Swapping side chains on an antibody against a MoaB/Mog protein

The starting design was an antibody Fv, modelled against a mostly helical patch of a MoaB/Mog domain-containing protein from the TACK group. The structures and every effect on binding described here came from prediction, with no laboratory measurement behind them.

Target sequence: MSESTRKHKTEAPTKLRFAIFTCSTSRYQQLKERGQVKDVSGDLIESALKNAGHAVSIRKIISDDRIMIEESARHVLGSPDIDAAVFCGGTGITSTDVTIETVTPLLEKTLPGFGETFRRFSYDQIGSASILSRAIAGVAKGKAFFCIPGSPDAVGLCLERLILAEAGHVVKHARE

Starting design: VH: QVQLQESGPGLVAPSQSLSITCTVSGFSLTSYIVNWVRQPPGKGLEWLGMINFDGYTDYNSALKSRLSISKDNSKSQVFLKMNSLHTDDTARYYCARQKGSRLDYWGQGTTVTVSS VL: DIVLTQSPASLSASVGETVTITCRASGNIGFNLAWYQQKQGKSPQLLVYYALILNDGVPSRFSGSGSGTQYSLKINSLQPDDFGSYYCQHKDGYRITFGGGTKLEIK

Co-folded model of the target and the binder:
């Protein structure tokens, strides 16, 4: 680790304000039909962020719909009170998985190492099946954006090994 | 559908070696990690070690010098060997499949008694 | 190395009661905690993973909670089949650590 990288980590903000978007058509429809839905992956993200001293300013379930996803990302971009966003779900390779394709064009810079490192850790759990797993991170307007798979295993991995460890550093660099 | 079954010697003399076979079905050893766990009579669970889908192994550090885990993917079998047995090694021995950070399927276990 | 401390070590309760079993980690482990039930003479069975998530087929009267260093397993409306031992578990790298266990006995 270079001295510059080490110095940036020690000066990074320790408390960030997050938006959480669960991208799931089935959960979105259940929410509309029943007025509530169980969102285990969203619960994990919120619990992990709060336990680490972060705040959760927005938590919302949206459909695998490009318009909803883009509107959510643009809302974050326009909100001075939000430092980072997590989009959870819709990152697979099926025709309805559009989260990465929708968010990526809004980013000023991407962090290809996020997806690479995610798959490196995922390989230790599921082997070569990890090649099917997509995750990205990037920055825009001084904010961090994370698009991660929707399964609890993938959420746990992304939070523990990547987002909680590096989000403050990413935001700090995005604002320099 | 997912099943693990341990087969071991039952009774073993002190100073000898223990060999236990875990036969799995319903999943591939090239896709999952398998762990070994033991439980002495009336006591808690003690992790022994694991073997990864590519053959990498790691062990309980207190027991590492006496343990060896290997597998045969084509036979769907995982093997535990423990050398230099003591009476304290008397336990029920389990194999368990790992998913993420958890052990989602367990064998029924095999009891090994170390006694003269 | 993370140490998991369960309390109480044993607990007596009646059918129909609600009980809570705790697991304390010696350092922050986030939500990487699992709970297992072991009925007498049987192998352990996964109940809860990632501190919060019920394994498939586990009755909804079980619930997990906590994060960081403090975790709980709550069992509402105890049934006769719930008596046995309960273990928490953490994984660090490839290595797995279990709590010492809590024995839940019929009163």
């Amino acid at each position: 680790m270079s001295e510059s990288t080490r110095k940036h980590k020690t000066e990074a903000p320790t408390k960030l304000r997050f938006a959480i978007f669960t991208c799931s058509t089935s959960r979105y429809q259940q929410l509309k039909e029943r007025g509530q839905v169980k969102d285990v992956s969203g619960d994990l993200i919120e619990s992990a962020l709060k336990n680490a001293g972060h705040a959760v300013s927005i938590r919302k379930i949206i459909s695998d719909d490009r318009i909803m996803i883009e509107e959510s990302a643009r809302h974050v971009l326009g909100s001075p009170d939000i430092d980072a966003a997590v989009f959870c779900g819709g990152t697979g390779i099926t025709s309805t998985d559009v989260t990465i394709e929708t968010v990526t064009p809004l980013l000023e810079k991407t962090l290809p190492g996020f997806g690479e490192t995610f798959r490196r850790f995922s390989y230790d759990q599921i082997g070569s099946a990890s090649i099917l797993s997509r995750a990205i991170a990037g920055v825009a307007k001084g904010k961090a954006f994370f698009c991660i798979p929707g399964s609890p295993d993938a959420v746990g991995l992304c939070l523990e090994r990547l987002i909680l460890a590096e989000a403050g550093h990413v935001v700090k660099h995005a604002r320099e | 559908q997912v099943q693990l079954q341990e087969s071991g010697p039952g009774l073993v003399a002190p100073s000898q070696s223990l060999s236990i076979t875990c036969t799995v079905s319903g999943f591939s050893l090239t896709s999952y990690i398998v762990n070994w766990v033991r439980q002495p009579p009336g006591k808690g669970l003690e992790w022994l070690g694991m073997i990864n889908f590519d053959g990498y192994t790691d062990y309980n550090s207190a027991l590492k010098s006496r343990l060896s885990i290997s597998k045969d993917n084509s036979k769907s079998q995982v093997f535990l060997k423990m050398n230099s047995l003591h009476t304290d090694d008397t336990a029920r021995y389990y194999c368990a499949r790992q998913k993420g950070s958890r052990l989602d399927y367990w064998g029924q276990g095999t009891t090994v008694t170390v006694s003269s | 190395d993370i140490v998991l401390t369960q309390s109480p070590a044993s607990l007596s309760a009646s059918v129909g009661e609600t009980v809570t079993i705790t697991c304390r980690a010696s350092g922050n482990i986030g939500f990487n905690l699992a709970w297992y039930q072991q009925k007498q003479g049987k192998s352990p069975q996964l109940l809860v993973y990632y501190a919060l998530i019920l394994n498939d087929g586990v009755p909804s009267r079980f619930s997990g909670s906590g994060s960081g260093t403090q975790y709980s397993l709550k069992i509402n409306s105890l049934q006769p089949d719930d008596f046995g031992s309960y273990y928490c578990q953490h994984k660090d790298g490839y290595r797995i650590t279990f709590g010492g266990g809590t024995k839940l006995e019929i009163k």

Numbering runs sequentially along each chain. Antibody residues are marked heavy or light, and all others belong to the target.

The light chain made most of the initial contacts. Light Phe31 lay against Leu44, Ala48, Gly156, Leu159 and Glu160, while light Asn32 hydrogen-bonded to Glu160. Light Tyr50 rested on Leu44 and hydrogen-bonded to Asp153, light Ile53 met Val40, Leu44 and Pro152, and light Ser67, in the framework, touched Asn51. Heavy Arg102 formed a salt bridge with Asp153, and heavy Phe53 covered Tyr123, Asp124, Gln125 and Gly127. Each mutant was compared with the parent, meaning the best design up to that point.

1. The swap heavy S101K, in CDR-H3, was predicted to improve binding greatly. The serine had made no steady contact, whereas the lysine formed a salt bridge with Glu160. A long, positive side chain apparently suited this acidic spot, even though heavy Phe53 lost touch with Gln125. This mutant became the parent.

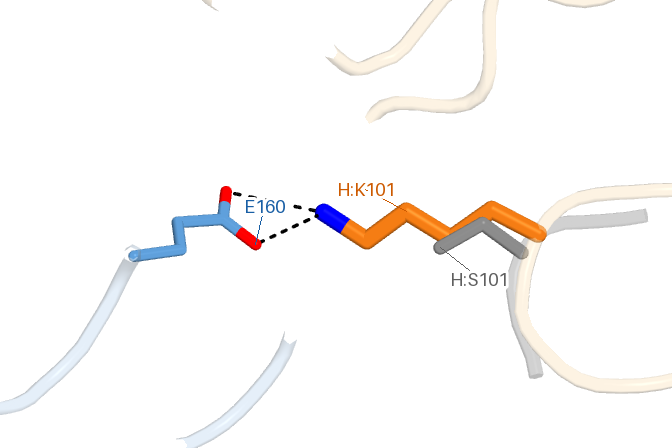
Heavy S101K beside Glu160, with the old side chain gray, the new one orange and target residues blue, as in all the close-ups. Dashes in these pictures mark polar contacts in a single prediction; some don't hold up in repeat predictions, and the text doesn't count them.

2. With light F31K, in CDR-L1, the antibody was predicted to bind far more weakly. The phenylalanine had occupied a largely nonpolar patch around Leu44, Ala48 and Leu159, a setting that probably suited a charged lysine poorly. The mutant could not be placed reliably, so its contacts were unknown. The parent stayed.

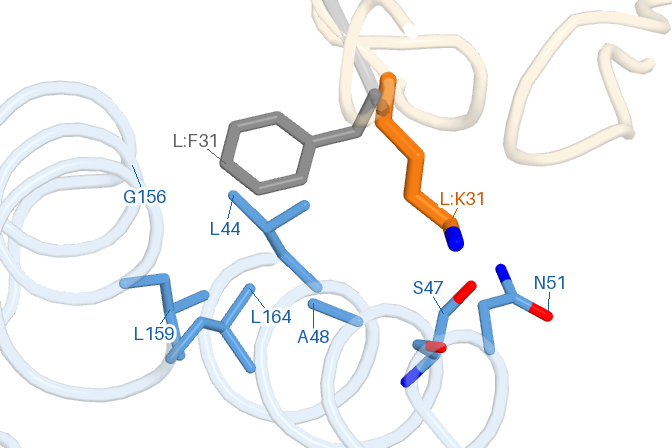
Light F31K laid onto the parent's pose, near Leu44, Ala48, Gly156 and Leu159.

3. Heavy K101Y was expected to be a much weaker binder. The tyrosine leaned on Glu160 and hydrogen-bonded to it, but a neutral side chain could not keep the salt bridge. This suggested that the lysine's charge mattered more than simply reaching the glutamate. The lysine was retained.

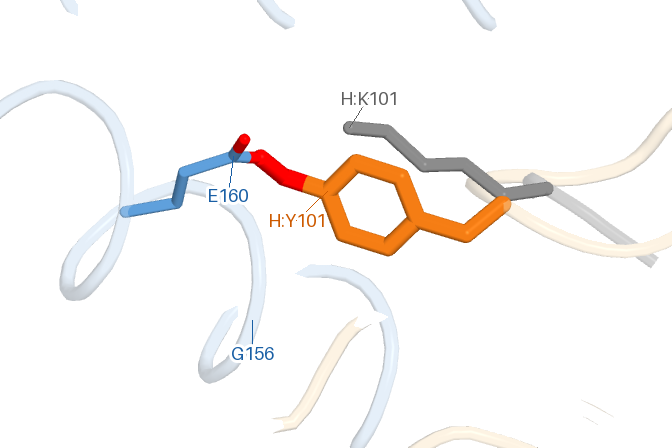
Heavy K101Y with Gly156 and Glu160.

4. The swap light F31I was predicted to impair binding severely. Isoleucine held on to Leu44 and Ala48 but gave up Gly156, Leu159 and Glu160. Being hydrophobic was evidently insufficient, perhaps because a short, branched side chain could not span the patch as the flat ring had. The swap was dropped.

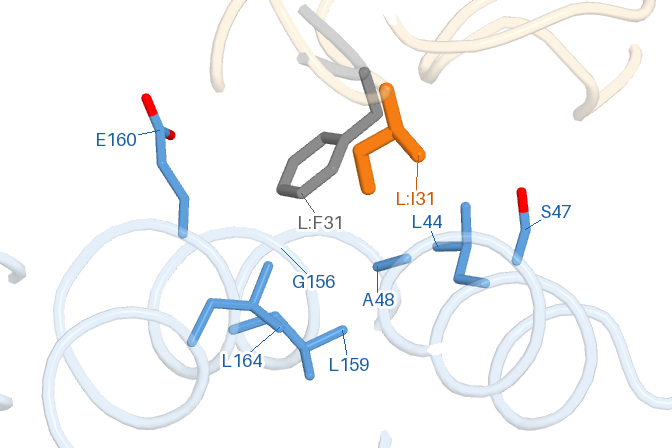
Light F31I among Leu44, Ala48, Gly156, Leu159 and Glu160.

5. The mutant carrying light L52Q, in CDR-L2, was predicted to bind more tightly. Leucine had rested against the acidic Asp43, while glutamine donated or accepted a hydrogen bond at Ser47, plausibly a better match for this polar stretch of helix. Elsewhere, heavy Lys99 gained a salt bridge with Asp153, which may have contributed, and light Ile53 lost Leu44. This became the new parent.

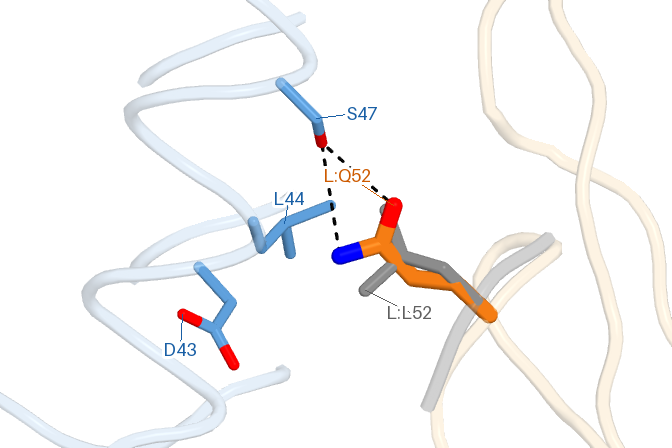
Light L52Q next to Asp43, Leu44 and Ser47.

6. Light F31Y was predicted to be very harmful. The tyrosine kept Leu44 and Ala48 but lost Gly156, Leu159 and Glu160. Heavy Lys99 also lost its salt bridge, and light Ser67 left Asn51. The only chemical difference was a hydroxyl, so the site seemed selective for both the shape and the nonpolar character of phenylalanine. The parent was unchanged.

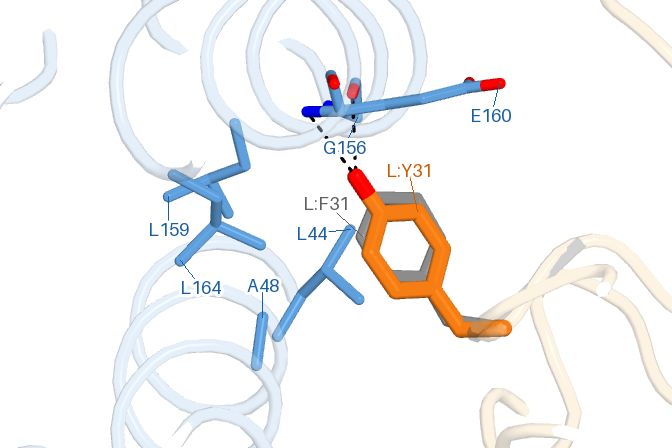
Light F31Y with Leu44, Ala48, Gly156, Leu159 and Glu160.

7. The swap light N32I, in CDR-L1, was predicted to leave binding about the same. Isoleucine replaced the asparagine's hydrogen bond to Glu160 with nonpolar contact against the same residue. Heavy Lys99 lost its salt bridge and light Ser67 a hydrogen bond to Asn51. None of those polar links therefore looked essential, but with no gain the asparagine stayed.

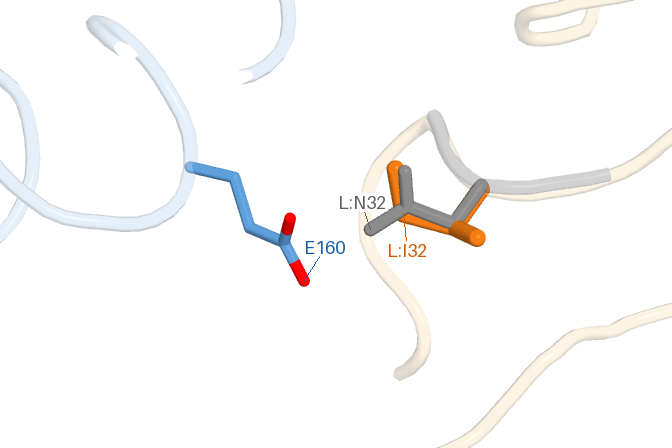
Light N32I beside Glu160.

8. Together, heavy R102F, light F31I and light N32Y were predicted to impair binding greatly. No dependable pose emerged. The swaps removed the arginine that paired with Asp153, the ring over the nonpolar patch and the asparagine that bonded to Glu160. Light F31I had been damaging alone and could have accounted for the result, so the other swaps could not be judged. None was kept.

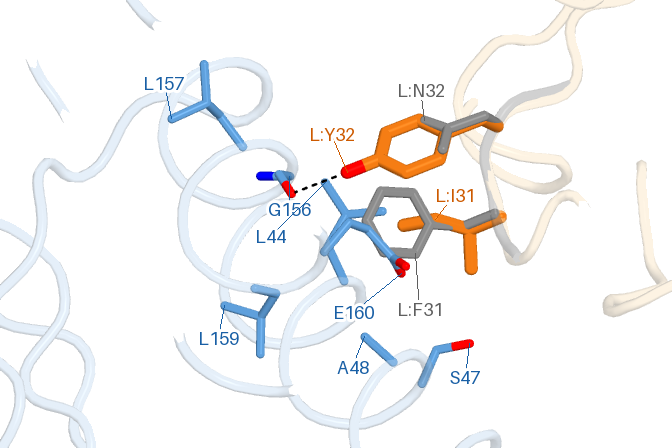
Light F31I and light N32Y near Leu44, Ala48, Gly156, Leu159 and Glu160.

9. A mutant combining heavy I33H, heavy G100F and light G30L was expected to be a stronger binder. In CDR-H1, heavy Ile33 had only grazed Asp124, whereas histidine hydrogen-bonded to its backbone. Heavy Gly100 had scarcely met Gln125 and Asp153, but phenylalanine settled against both and against Ile126. Light Leu30 reached Glu160, where glycine had made no lasting contact. Heavy Phe53 meanwhile lost Tyr123, Asp124 and Ile126. Engaging underused positions probably outweighed that loss, although no single swap could be credited. The whole set passed into the parent.

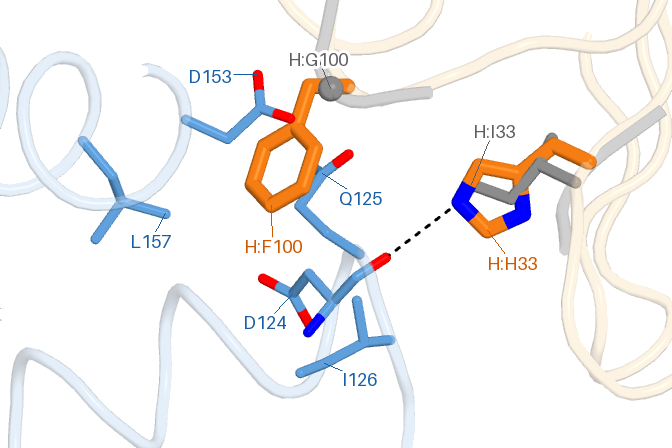
Heavy G100F and heavy I33H with Asp124, Gln125, Ile126 and Asp153.

10. With heavy F100P, light L30N and light Q52F, the antibody was predicted to bind more weakly. The proline lost Ile126, and light Asn30 traded contact with Glu160 for a hydrogen bond to Asn51. Light Phe52 lay on Asp43, Leu44 and Ser47 but could not make the glutamine's hydrogen bonds to Ser47 and the Asp43 backbone. Light Phe31 also shifted toward Ser47 and Asn51, away from Leu44, Gly156 and Leu159. Any of these changes might have been responsible, and the parent stood.

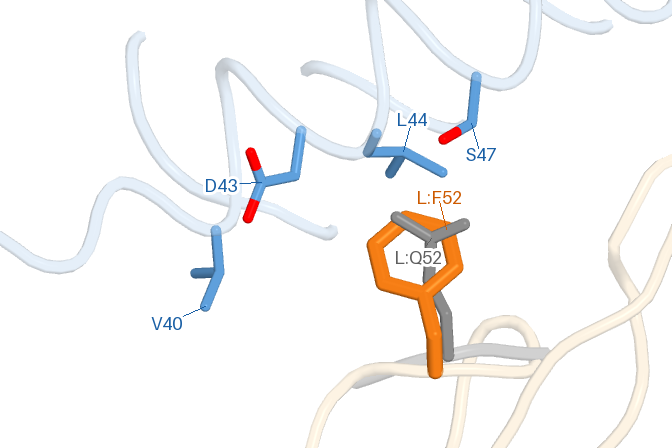
Light Q52F near Val40, Asp43, Leu44 and Ser47.

11. The combination of heavy F53I, light F31L and light Y50F was predicted to be highly harmful. In CDR-H2, heavy Phe53 had rested on Gly127, while isoleucine only brushed it, Tyr123 and Asp124. Light Leu31 touched just Ser47 and Ala48. Light Phe50 stayed against Leu44 and Asp153 and added Gly156, but lacked the hydroxyl for bonding to Asp153. Heavy Phe100 lost Ile126, and light Leu30 and light Asn32 lost Glu160, despite new backbone hydrogen bonds elsewhere. Earlier mutants made light F31L a likely suspect, though it was not isolated. The set was discarded.

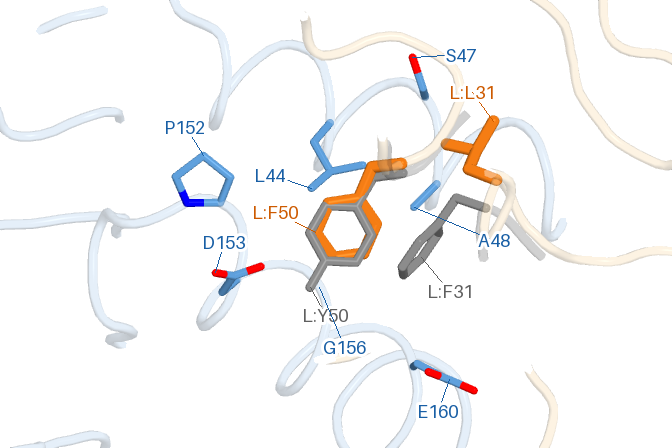
Light F31L and light Y50F with Leu44, Ser47, Ala48, Asp153 and Gly156.

12. Light N32G was predicted to bind much more weakly. Glycine made no steady contact with Glu160, light Leu30 lost that residue too, and light Gln52 lost its hydrogen bonds. Heavy Phe53 regained Tyr123 and Asp124, apparently to little avail. Since isoleucine had been tolerated in an earlier parent, this position seemed to need a side chain against Glu160, or one that steadied the loop, more than a hydrogen bond. The asparagine remained.

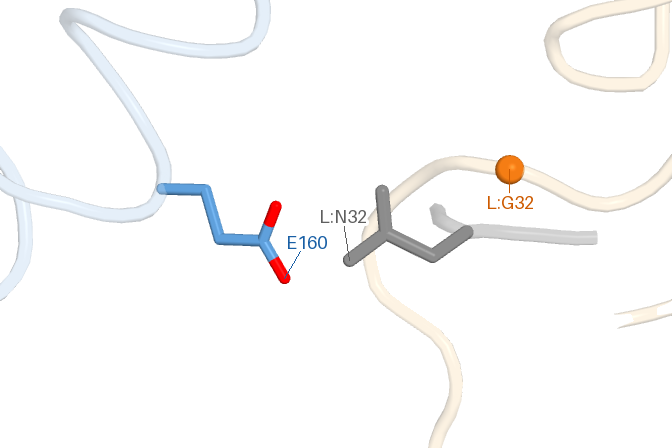
Light N32G beside Glu160.

13. The swap heavy D54E, in CDR-H2, was predicted to be harmless but to bring no real gain. The aspartate had no steady partner, and the longer glutamate hydrogen-bonded to Tyr123. Such a bond may have been worth little more than the bonds to water it replaced. The parent kept its aspartate.

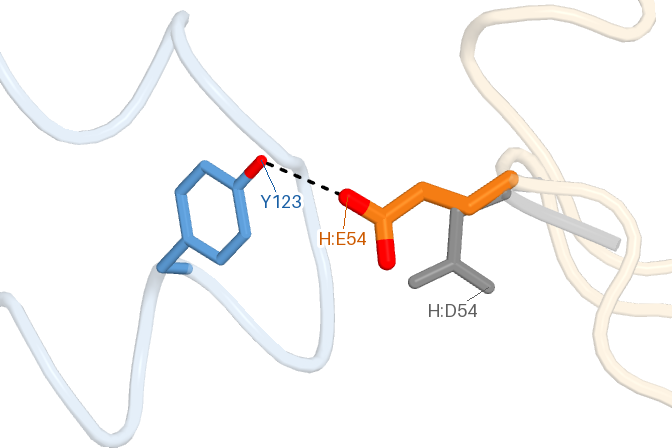
Heavy D54E with Tyr123.

14. Heavy F100L was expected to be a far weaker binder. Leucine kept Gln125 and Asp153 and added a backbone hydrogen bond to Gln125, but it lost Ile126. Although heavy Phe53 and light Gly68 gained contacts, light Leu30 and light Phe31 left Glu160, and light Tyr50 lost its hydrogen bond to Asp153. The large ring thus appeared to help seat both chains, and it was retained.

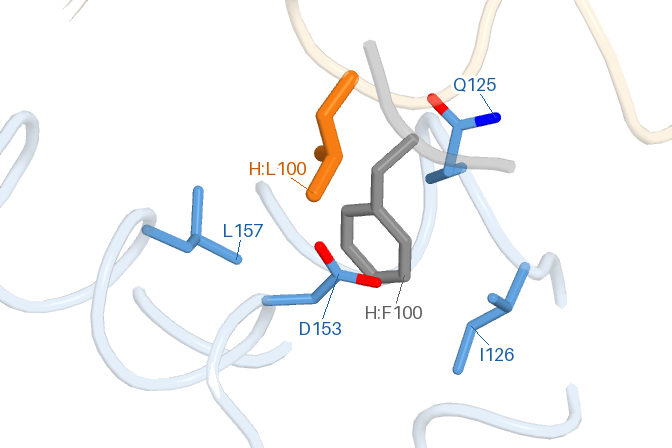
Heavy F100L near Gln125, Ile126, Asp153 and Leu157.

15. The mutant with heavy F100L, light L30I and light Y50W was predicted to bind more weakly. Heavy Leu100 again missed Ile126, while light Ile30 preserved contact with Glu160. Light Trp50 kept Leu44 and a hydrogen bond to Asp153, and spread onto Gly156, Leu157 and Glu160, the first and last of which light Phe31 lost along with Leu159. The rings may have competed for space. Heavy Lys101 also sat near the like-charged Arg161. The drop was milder than with heavy F100L alone, so the light swaps together may have compensated in part. The parent was kept.

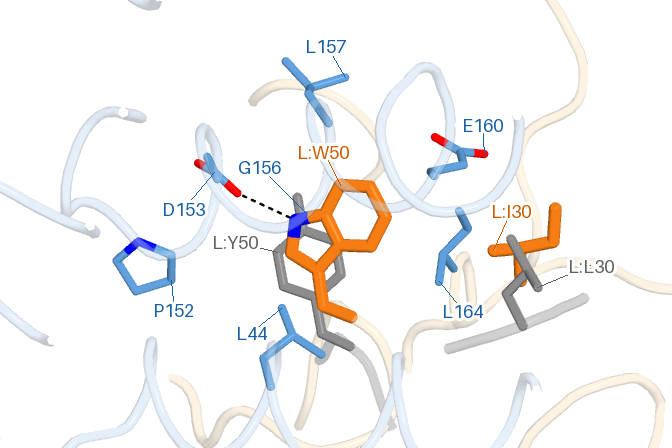
Light Y50W and light L30I with Leu44, Asp153, Gly156, Leu157 and Glu160.

The best design overall was mutant 9, carrying heavy I33H, G100F and S101K with light G30L and L52Q. Its modelled interface was confident, and it was predicted to bind far more tightly than the starting design.

Final design: VH: QVQLQESGPGLVAPSQSLSITCTVSGFSLTSYHVNWVRQPPGKGLEWLGMINFDGYTDYNSALKSRLSISKDNSKSQVFLKMNSLHTDDTARYYCARQKFKRLDYWGQGTTVTVSS VL: DIVLTQSPASLSASVGETVTITCRASGNILFNLAWYQQKQGKSPQLLVYYAQILNDGVPSRFSGSGSGTQYSLKINSLQPDDFGSYYCQHKDGYRITFGGGTKLEIK

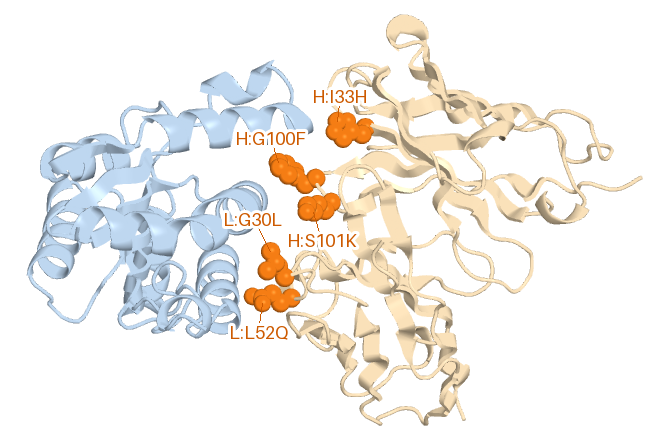
The whole final complex, with the target pale blue, the antibody pale orange and side chains that differ from the start as orange spheres.

For this target, the predictions favored two phenylalanines: light Phe31 across Leu44, Ala48, Gly156 and Leu159, and heavy Phe100 reaching Ile126. They also favored a positive charge at heavy 101 facing Glu160, a hydrogen-bonding glutamine at light 52 by Ser47, and a side chain at light 32 able to touch Glu160. Heavy Arg102 and light Tyr50 engaged Asp153, heavy His33 bonded to the Asp124 backbone, and light Leu30 met Glu160, though none was tested alone. The changes to avoid were charge, a hydroxyl or an aliphatic side chain at light 31, a smaller residue at heavy 100, loss of the charge at heavy 101, and glycine at light 32.